An asparagine near the end of a helix is the landmark of this site on a STAS domain-containing protein from Endozoicomonas: the starting nanobody reaches it from both CDR1 and CDR2. Every structure and outcome here reflects a computer prediction of the interface, and none comes from an experiment.

Target: MSLERLEPGHYTLRGIVTFDNAAVVEQTGRELLLNELTAGQPQIRISLKELHQGDSATLSVCLSWLRLSGNFDTIFCFSDIPVELQALAKVCGIDNLLEASSCPVS

Starting nanobody: EVQLVESGGRLVRTGGSLRLSCAASGSILSFHNIGWFRQAPGKEREVVALILRLEDTPWHADFVKGRFTISRDNAKNTVYLQMNSLKPEDTAVYYCAAIQSGLRYDYWGQGTQVTVSS

Backbone model:
């Protein structure tokens, strides 16, 4: 379970984020992202295509990375957001924030 | 014009300690991010530690966690890097850098050499 860099500026989050691993997943991903953010990467895209469960731990990790990106002028977005995660964001009252962070369709 | 000036780099033995300083000619509170980078000969520059505007606590790269601590003194307009348990692989030129506007690190110091001998 981890954030993996596929190529510069393009990542995928694989597996399942749980309450037990969320802090480690967030910190590990933060290290990867900061290495590119501080190097001038103009765009960061994170695919959620391989994420099978969208719970509050997953949402919390994603929002933490979105906040991290706010320290930089990098275009930061999520793609392939699972319907379950979108529904949870709506219940939590942050669906507009998650929608605004969606990657444009190319 | 804002200037960043590093100081404190010198030769130390493995296991030793060193404190780097970065003095700013303006208020560092106006910077979005400020931190330390390093570059060893023939290697790419890498981020060491950051104070991030939107985060409550400083960030440290995994390769220095538990050994280095970034801090700042706003009254003195100075950022510090406390370096403990130094290893030969920590040998590098250390740079202080900051972002004020929409550009990534706009402001860089001249660098200060840290050399760790075995």
């Amino acid at each position: 379970m981890s954030l993996e860099r596929l190529e510069p500026g393009h990542y995928t989050l694989r597996g399942i984020v749980t309450f037990d691993n969320a802090a480690v997943v967030e910190q590990t991903g933060r290290e990867l992202l900061l290495n590119e953010l501080t190097a001038g990467q103009p765009q960061i895209r994170i695919s959620l295509k391989e994420l099978h469960q969208g719970d509050s731990a997953t949402l919390s990790v994603c929002l933490s990375w979105l906040r991290l990106s706010g320290n930089f002028d990098t275009i930061f977005c999520f793609s392939d957001i699972p319907v379950e995660l979108q529904a949870l964001a709506k219940v939590c009252g942050i669906d507009n924030l998650l929608e605004a962070s969606s990657c444009p369709v190319s | 014009e804002v200037q960043l000036v590093e100081s404190g780099g010198r030769l130390v033995r493995t296991g030793g300690s060193l404190r780097l300083s970065c003095a700013a000619s303006g208020s560092i509170l106006s910077f979005h991010n400020i931190g330390w980078f390093r570059q060893a000969p023939g290697k790419e520059r890498e981020v060491v530690a950051l104070i991030l505007r939107l985060e409550d606590t400083p960030w440290h790269a995994d390769f220095v966690k538990g050994r280095f601590t970034i801090s700042r003194d706003n009254a003195k307009n100075t950022v510090y890097l406390q370096m403990n348990s130094l290893k030969p692989e920590d040998t590098a030129v250390y740079y202080c850098a900051a972002i004020q506007s929409g550009l990534r690190y706009d402001y860089w110091g001249q660098g200060t050499q840290v050399t760790v001998s075995s």

Numbering runs sequentially along each chain, with no antibody scheme. The landmark is target Asn71, between Gly70 and Phe72. Another target helix presents Arg30, Glu31, Leu34 and Thr38 to the binder's CDR2 and framework. Each variant changes the incumbent, meaning the best nanobody so far, and residues belong to the binder unless marked as the target's.

## Variant 1: positions 52 and 102

The changes are leucine 52 to tyrosine and glycine 102 to lysine. Leu52 in CDR2 rests against target Asn71 and Phe72, while Gly102 in CDR3 has no lasting contact. The variant underperforms badly in silico, with no reliable binding pose. Tyrosine may be too large here, though the two changes cannot be separated.

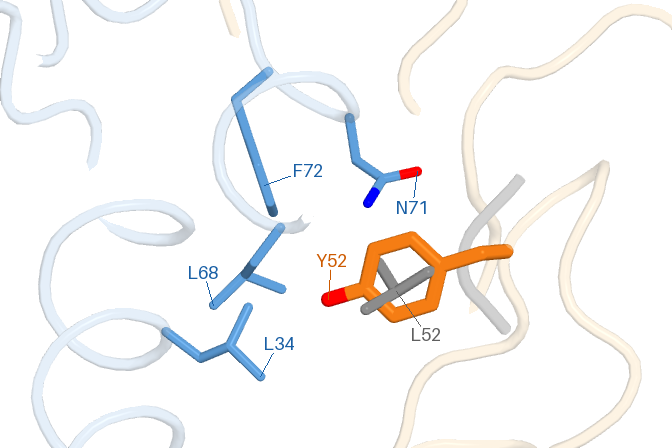
Leucine 52 to tyrosine is overlaid on the earlier pose, with the old side chain gray, the new one orange, and target Leu34, Leu68, Asn71 and Phe72 blue. Here and below, any dashes link polar atoms that lie close in one sampled model; a bond that most other predictions lack is treated as absent in the text.

## Variant 2: positions 53 and 104

Next come arginine 53 to phenylalanine and arginine 104 to leucine. Arg53 in CDR2 hydrogen-bonds to the backbone of target Gly70 and, through its own backbone, to target Asn71. Arg104 in CDR3 has no regular partner. In silico, this pair greatly underperforms the incumbent and cannot be placed with confidence. One plausible cause is that a phenyl ring cannot replace arginine's hydrogen-bond donors.

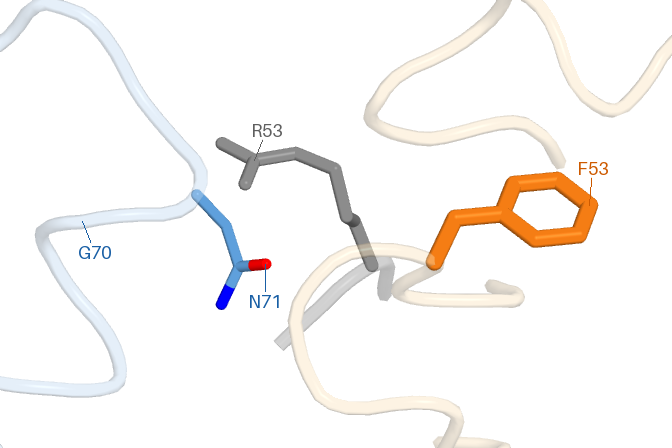
Arginine 53 to phenylalanine is overlaid on the earlier pose beside target Gly70 and Asn71.

## Variant 3: positions 103 and 105

Leucine 103 to asparagine and tyrosine 105 to valine alter two CDR3 residues that make no consistent target contact. The result underperforms by a wide margin in silico, and its pose is uncertain. The contacts do not explain this; perhaps these residues support the loop's shape.

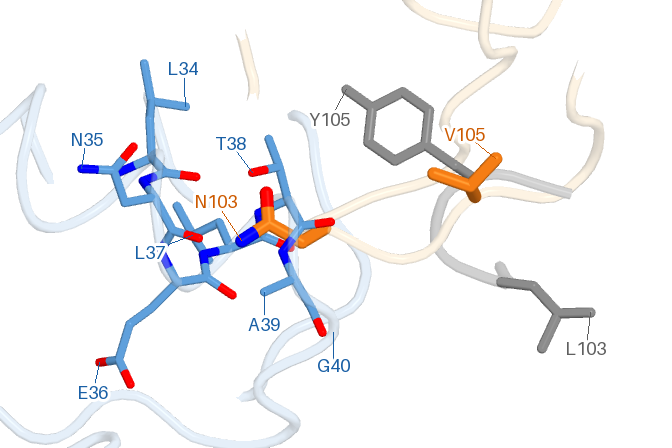
Leucine 103 to asparagine and tyrosine 105 to valine are overlaid on the earlier pose with target Leu34 through Gly40.

## Variant 4: positions 99 and 103

This variant combines isoleucine 99 to arginine with leucine 103 to proline. Ile99 in CDR3 lies against target Phe72, whereas Leu103 has no stable partner. It underperforms severely in silico, leaving no trustworthy pose. A charge may spoil the hydrophobic contact, or proline may distort the loop.

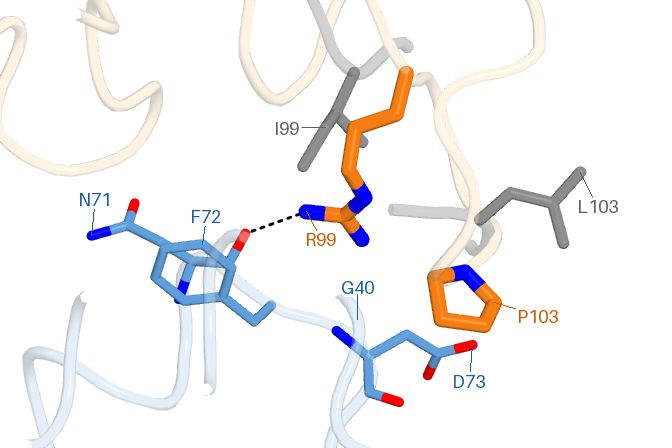
Isoleucine 99 to arginine and leucine 103 to proline appear with target Gly40, Asn71, Phe72 and Asp73.

## Variant 5: positions 33 and 54

Here the changes are asparagine 33 to glutamate and leucine 54 to glutamate. Asn33 in CDR1 hydrogen-bonds to the backbone of target Asn71. Leu54 in CDR2 touches target Gly70 and Asn71, bonding to the latter through its own backbone. The variant heavily underperforms in silico, and no convincing pose emerges. A charged glutamate side chain cannot donate a hydrogen bond, so it probably makes a poor partner for backbone carbonyls at a helix end.

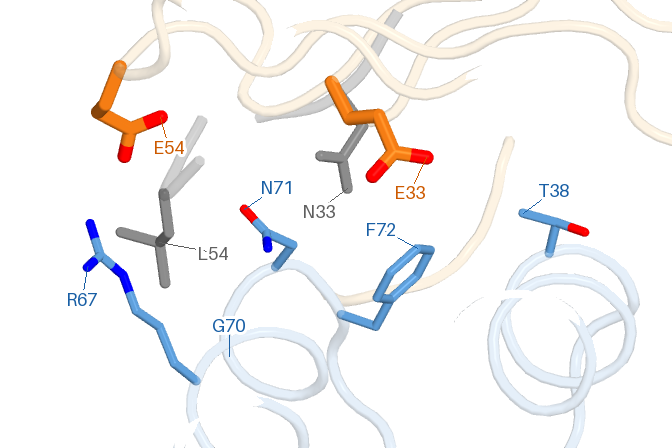
Asparagine 33 to glutamate and leucine 54 to glutamate are overlaid on the earlier pose near target Gly70, Asn71 and Phe72.

## Variant 6: positions 52 and 102

Leucine 52 to histidine replaces the side chain against target Asn71 and Phe72, and glycine 102 to lysine again alters an unengaged position. The design underperforms sharply in silico, without a dependable pose. Position 52 may dislike polar rings, but both variants testing that idea also carry Lys102.

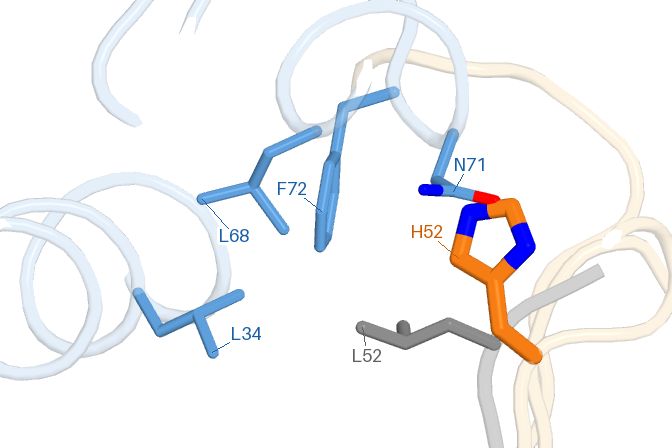
Leucine 52 to histidine is overlaid on the earlier pose among target Leu34, Leu68, Asn71 and Phe72.

## Variant 7: positions 53 and 102

Arginine 53 to serine shortens the side chain that reaches the backbone of target Gly70. It comes with glycine 102 to asparagine, where there is no regular contact. In silico the combination far underperforms the incumbent, and its placement is unresolved. Serine can donate a hydrogen bond but may lack the reach.

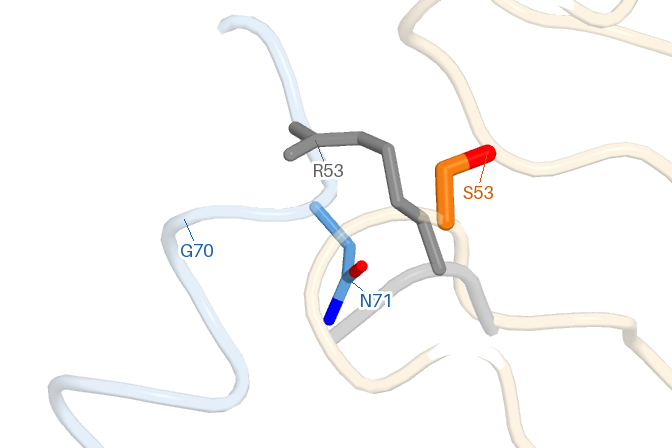
Arginine 53 to serine is shown with target Gly70 and Asn71.

## Variant 8: positions 53 and 54

Arginine 53 to histidine and leucine 54 to tyrosine change neighbors that both contact target Gly70 and Asn71. This variant also underperforms drastically in silico, with no credible pose. Losing arginine's long donor is again a possible cause, although tyrosine's bulk could contribute.

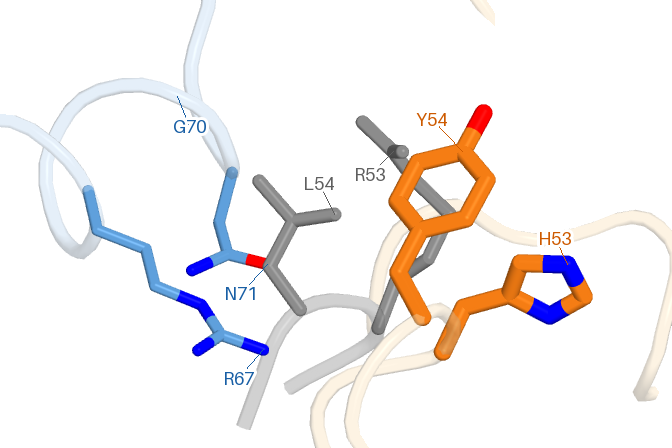
Arginine 53 to histidine and leucine 54 to tyrosine are overlaid on the earlier pose beside target Gly70 and Asn71.

## Variant 9: positions 102 and 104

Glycine 102 to arginine and arginine 104 to lysine affect CDR3 residues with no persistent target contact. The variant outperforms the starting design in silico and becomes the incumbent, carrying both changes forward.

Arg102 now lies against target Asp73, while Lys104 remains unengaged. Ser101 gains a hydrogen bond to target Thr74, and framework Val47 meets target Asn35 through packing and a backbone hydrogen bond. Leu54 loses touch with target Gly70. A positive side chain beside an aspartate is a reasonable explanation for the gain, though neither change is tested alone.

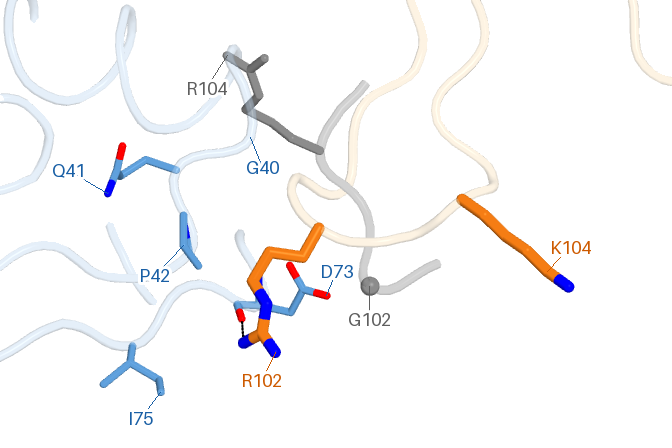
Glycine 102 to arginine and arginine 104 to lysine appear with target Gly40, Gln41 and Asp73, the old binder overlaid on the new pose.

## Variant 10: positions 101 and 102

The changes are serine 101 to asparagine and arginine 102 to leucine. Ser101 hydrogen-bonds to the target's Thr74 and Leu37 backbone and touches its Phe72; Arg102 rests on target Asp73. This design underperforms the new incumbent in silico. Both replacements keep the packing, but position 101's hydrogen bonds vanish, as does one from Glu55 to target Asn71. Removing positive charge near the aspartate may be part of the cost.

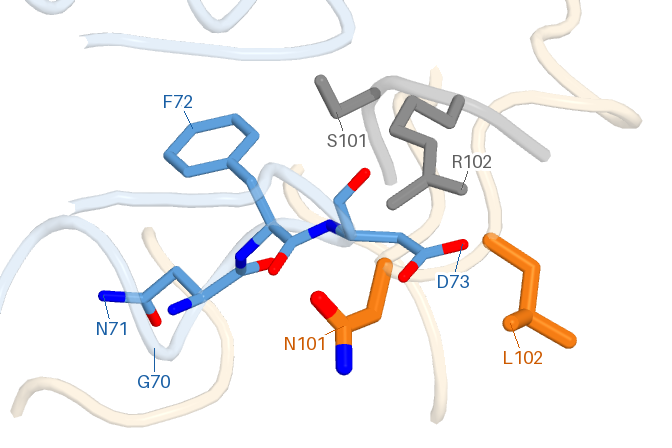
Serine 101 to asparagine and arginine 102 to leucine appear with target Gly70 through Asp73, the old binder overlaid on the new pose.

## Variant 11: positions 100 and 102

Glutamine 100 to asparagine accompanies arginine 102 to valine. Gln100 only grazes target Asp73, against which Arg102 sits. In silico, the pair underperforms. Asn100 has no lasting contact, and Val102 hardly reaches the aspartate. Ser101 gains a backbone-to-backbone bond with target Asp73 but loses its bond to target Thr74, and Arg53 loses its bond to the backbone of target Asn71. The shorter, neutral pair seems less able to engage this target loop.

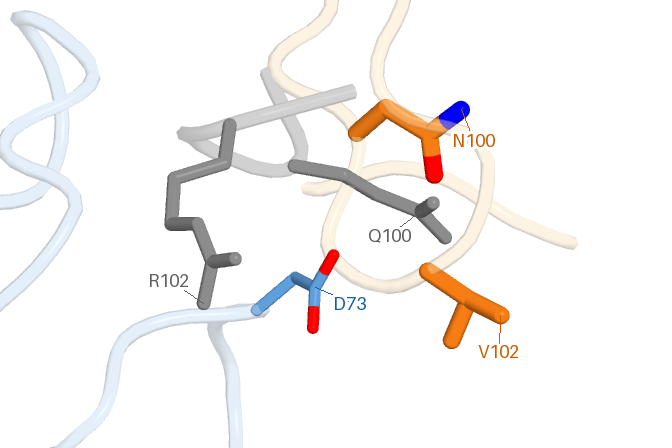
Glutamine 100 to asparagine and arginine 102 to valine appear with target Asp73, the old binder overlaid on the new pose.

## Variant 12: positions 53 and 100

Arginine 53 to phenylalanine is now paired with glutamine 100 to arginine. In the incumbent, Arg53 bonds to the backbone of target Asn71, and Gln100 brushes target Asp73. The variant underperforms steeply in silico and has no reliable pose. Every replacement of Arg53 so far ends this way despite different companion changes, which suggests that its side chain matters.

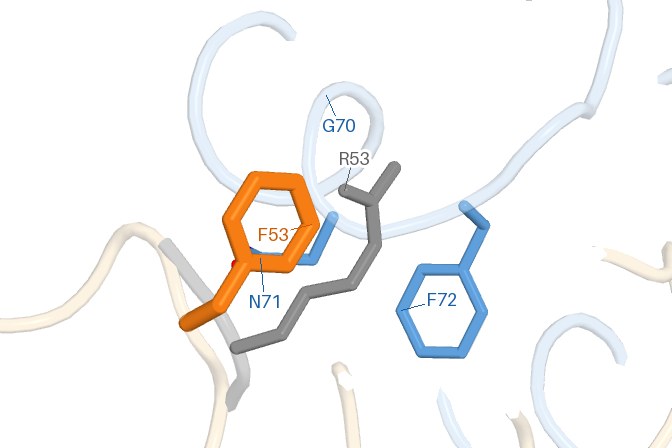
Arginine 53 to phenylalanine is shown with target Gly70, Asn71 and Phe72.

## Variant 13: positions 33 and 59

This one carries asparagine 33 to leucine and tryptophan 59 to isoleucine. Asn33 bonds to the target's Asn71 backbone and touches its Phe72, while Trp59 in CDR2 covers target Arg30, Glu31 and Leu34. It underperforms by a long way in silico, and its pose is unsettled. Either the lost amide or the lost broad ring could be responsible.

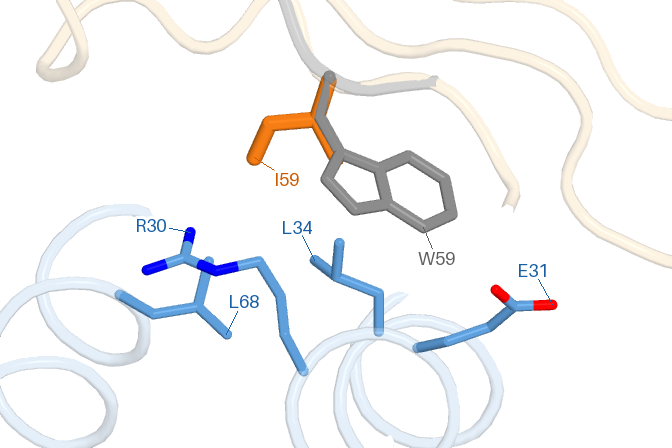
Tryptophan 59 to isoleucine is overlaid on the earlier pose with target Arg30, Glu31, Leu34 and Leu68.

## Variant 14: positions 100 and 101

Glutamine 100 to arginine comes with serine 101 to glycine. Gln100 skims target Asp73, while Ser101 bonds to target Leu37 and Thr74 and touches target Phe72. In silico this variant outperforms the incumbent and replaces it, so both changes are kept.

Arg100 engages target Asp73 through packing, a salt bridge and a backbone-to-backbone hydrogen bond. Gly101 makes only glancing contacts, so serine's hydrogen bonds appear dispensable here. Glycine's flexibility may help the arginine settle into place, but the credit belongs to the pair.

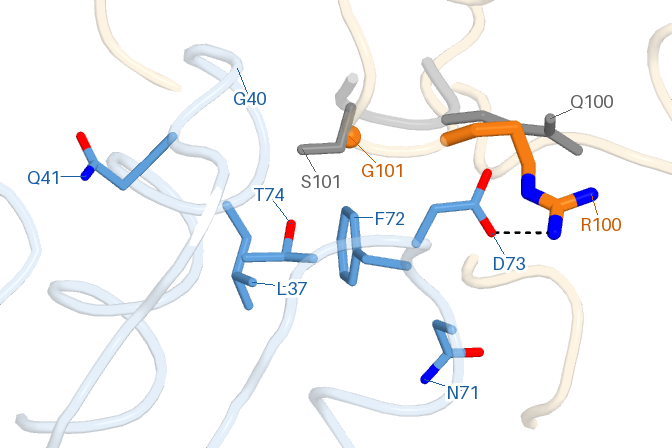
Glutamine 100 to arginine and serine 101 to glycine appear with target Leu37, Phe72, Asp73 and Thr74.

## Variant 15: positions 52 and 59

The changes are leucine 52 to tyrosine and tryptophan 59 to arginine. Leu52 contacts target Asn71 and Phe72, and Trp59 spans target Arg30, Glu31 and Leu34. The design greatly underperforms in silico, with no convincing placement. Tyrosine may crowd its neighbors, while arginine gives up a broad hydrophobic face and could be repelled by target Arg30.

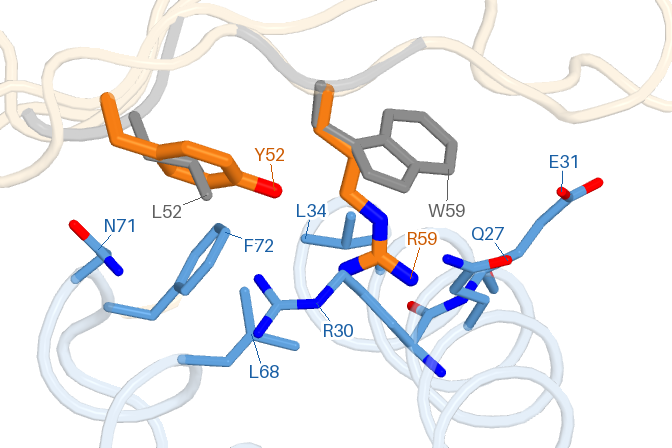
Leucine 52 to tyrosine and tryptophan 59 to arginine are overlaid on the earlier pose with target Arg30, Glu31, Leu34, Asn71 and Phe72.

## Variant 16: positions 54 and 100

Leucine 54 to histidine is combined with arginine 100 to leucine. Leu54 touches target Asn71 and bonds to it through its own backbone; Arg100 forms the salt bridge with target Asp73. The variant roughly ties in silico, and the incumbent stays.

His54 preserves leucine's contacts, while Leu100 retains only the backbone bond. Arg53 picks up a salt bridge to target Asp73, and a close approach between the like charges of Asp62 and target Glu31 disappears. These shifts may offset what position 100 loses.

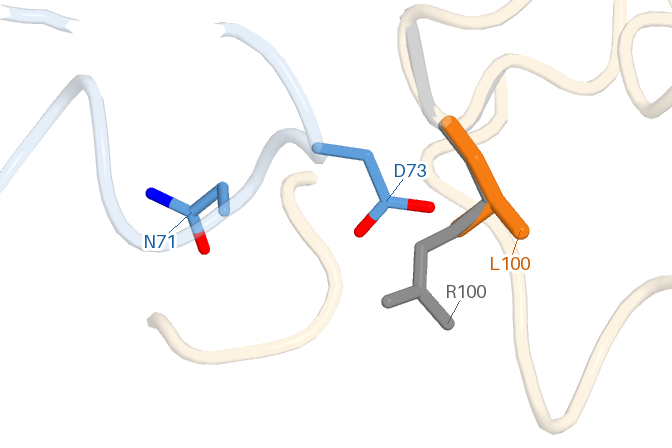
Arginine 100 to leucine is shown with target Asn71 and Asp73.

## What the predictions favor

The best design is variant 14: EVQLVESGGRLVRTGGSLRLSCAASGSILSFHNIGWFRQAPGKEREVVALILRLEDTPWHADFVKGRFTISRDNAKNTVYLQMNSLKPEDTAVYYCAAIRGRLKYDYWGQGTQVTVSS

It carries Arg100, Gly101, Arg102 and Lys104 and far outperforms the start in silico, although its predicted interface is only moderately confident.

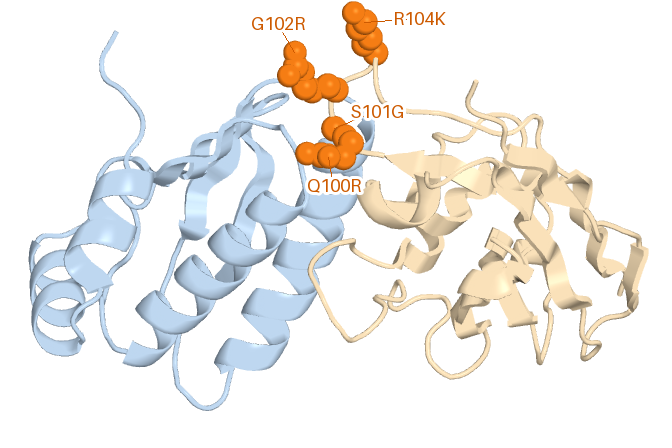
The whole final complex shows the target in pale blue and the binder in pale orange, with side chains that differ from the start as orange spheres.

Because all changes come in pairs, preferences at single positions are inferences. Around the target's Gly70, Asn71 and Phe72, the predictions favor hydrogen-bond donors aimed at the backbone, a short amide at binder position 33 and a long arginine at 53, supported by aliphatic Leu52 and Ile99. Along the other target helix they favor a broad aromatic at 59, with Phe37, Val47 and Leu50 adding packing that no variant tests.

Near target Asp73, they favor positive charge, supplied by arginines at binder positions 100 and 102 with glycine between them, though the salt bridge can apparently come from Arg53 instead. Position 54 bonds through its backbone and seems to accept histidine as well as leucine.

The predictions argue against replacing Arg53, Asn33 or Trp59, putting polar rings at 52 or charge at 99, and trading Arg102 for a hydrophobic residue. They also urge care with Leu103 and Tyr105, since loop residues may matter even with little direct contact with the target.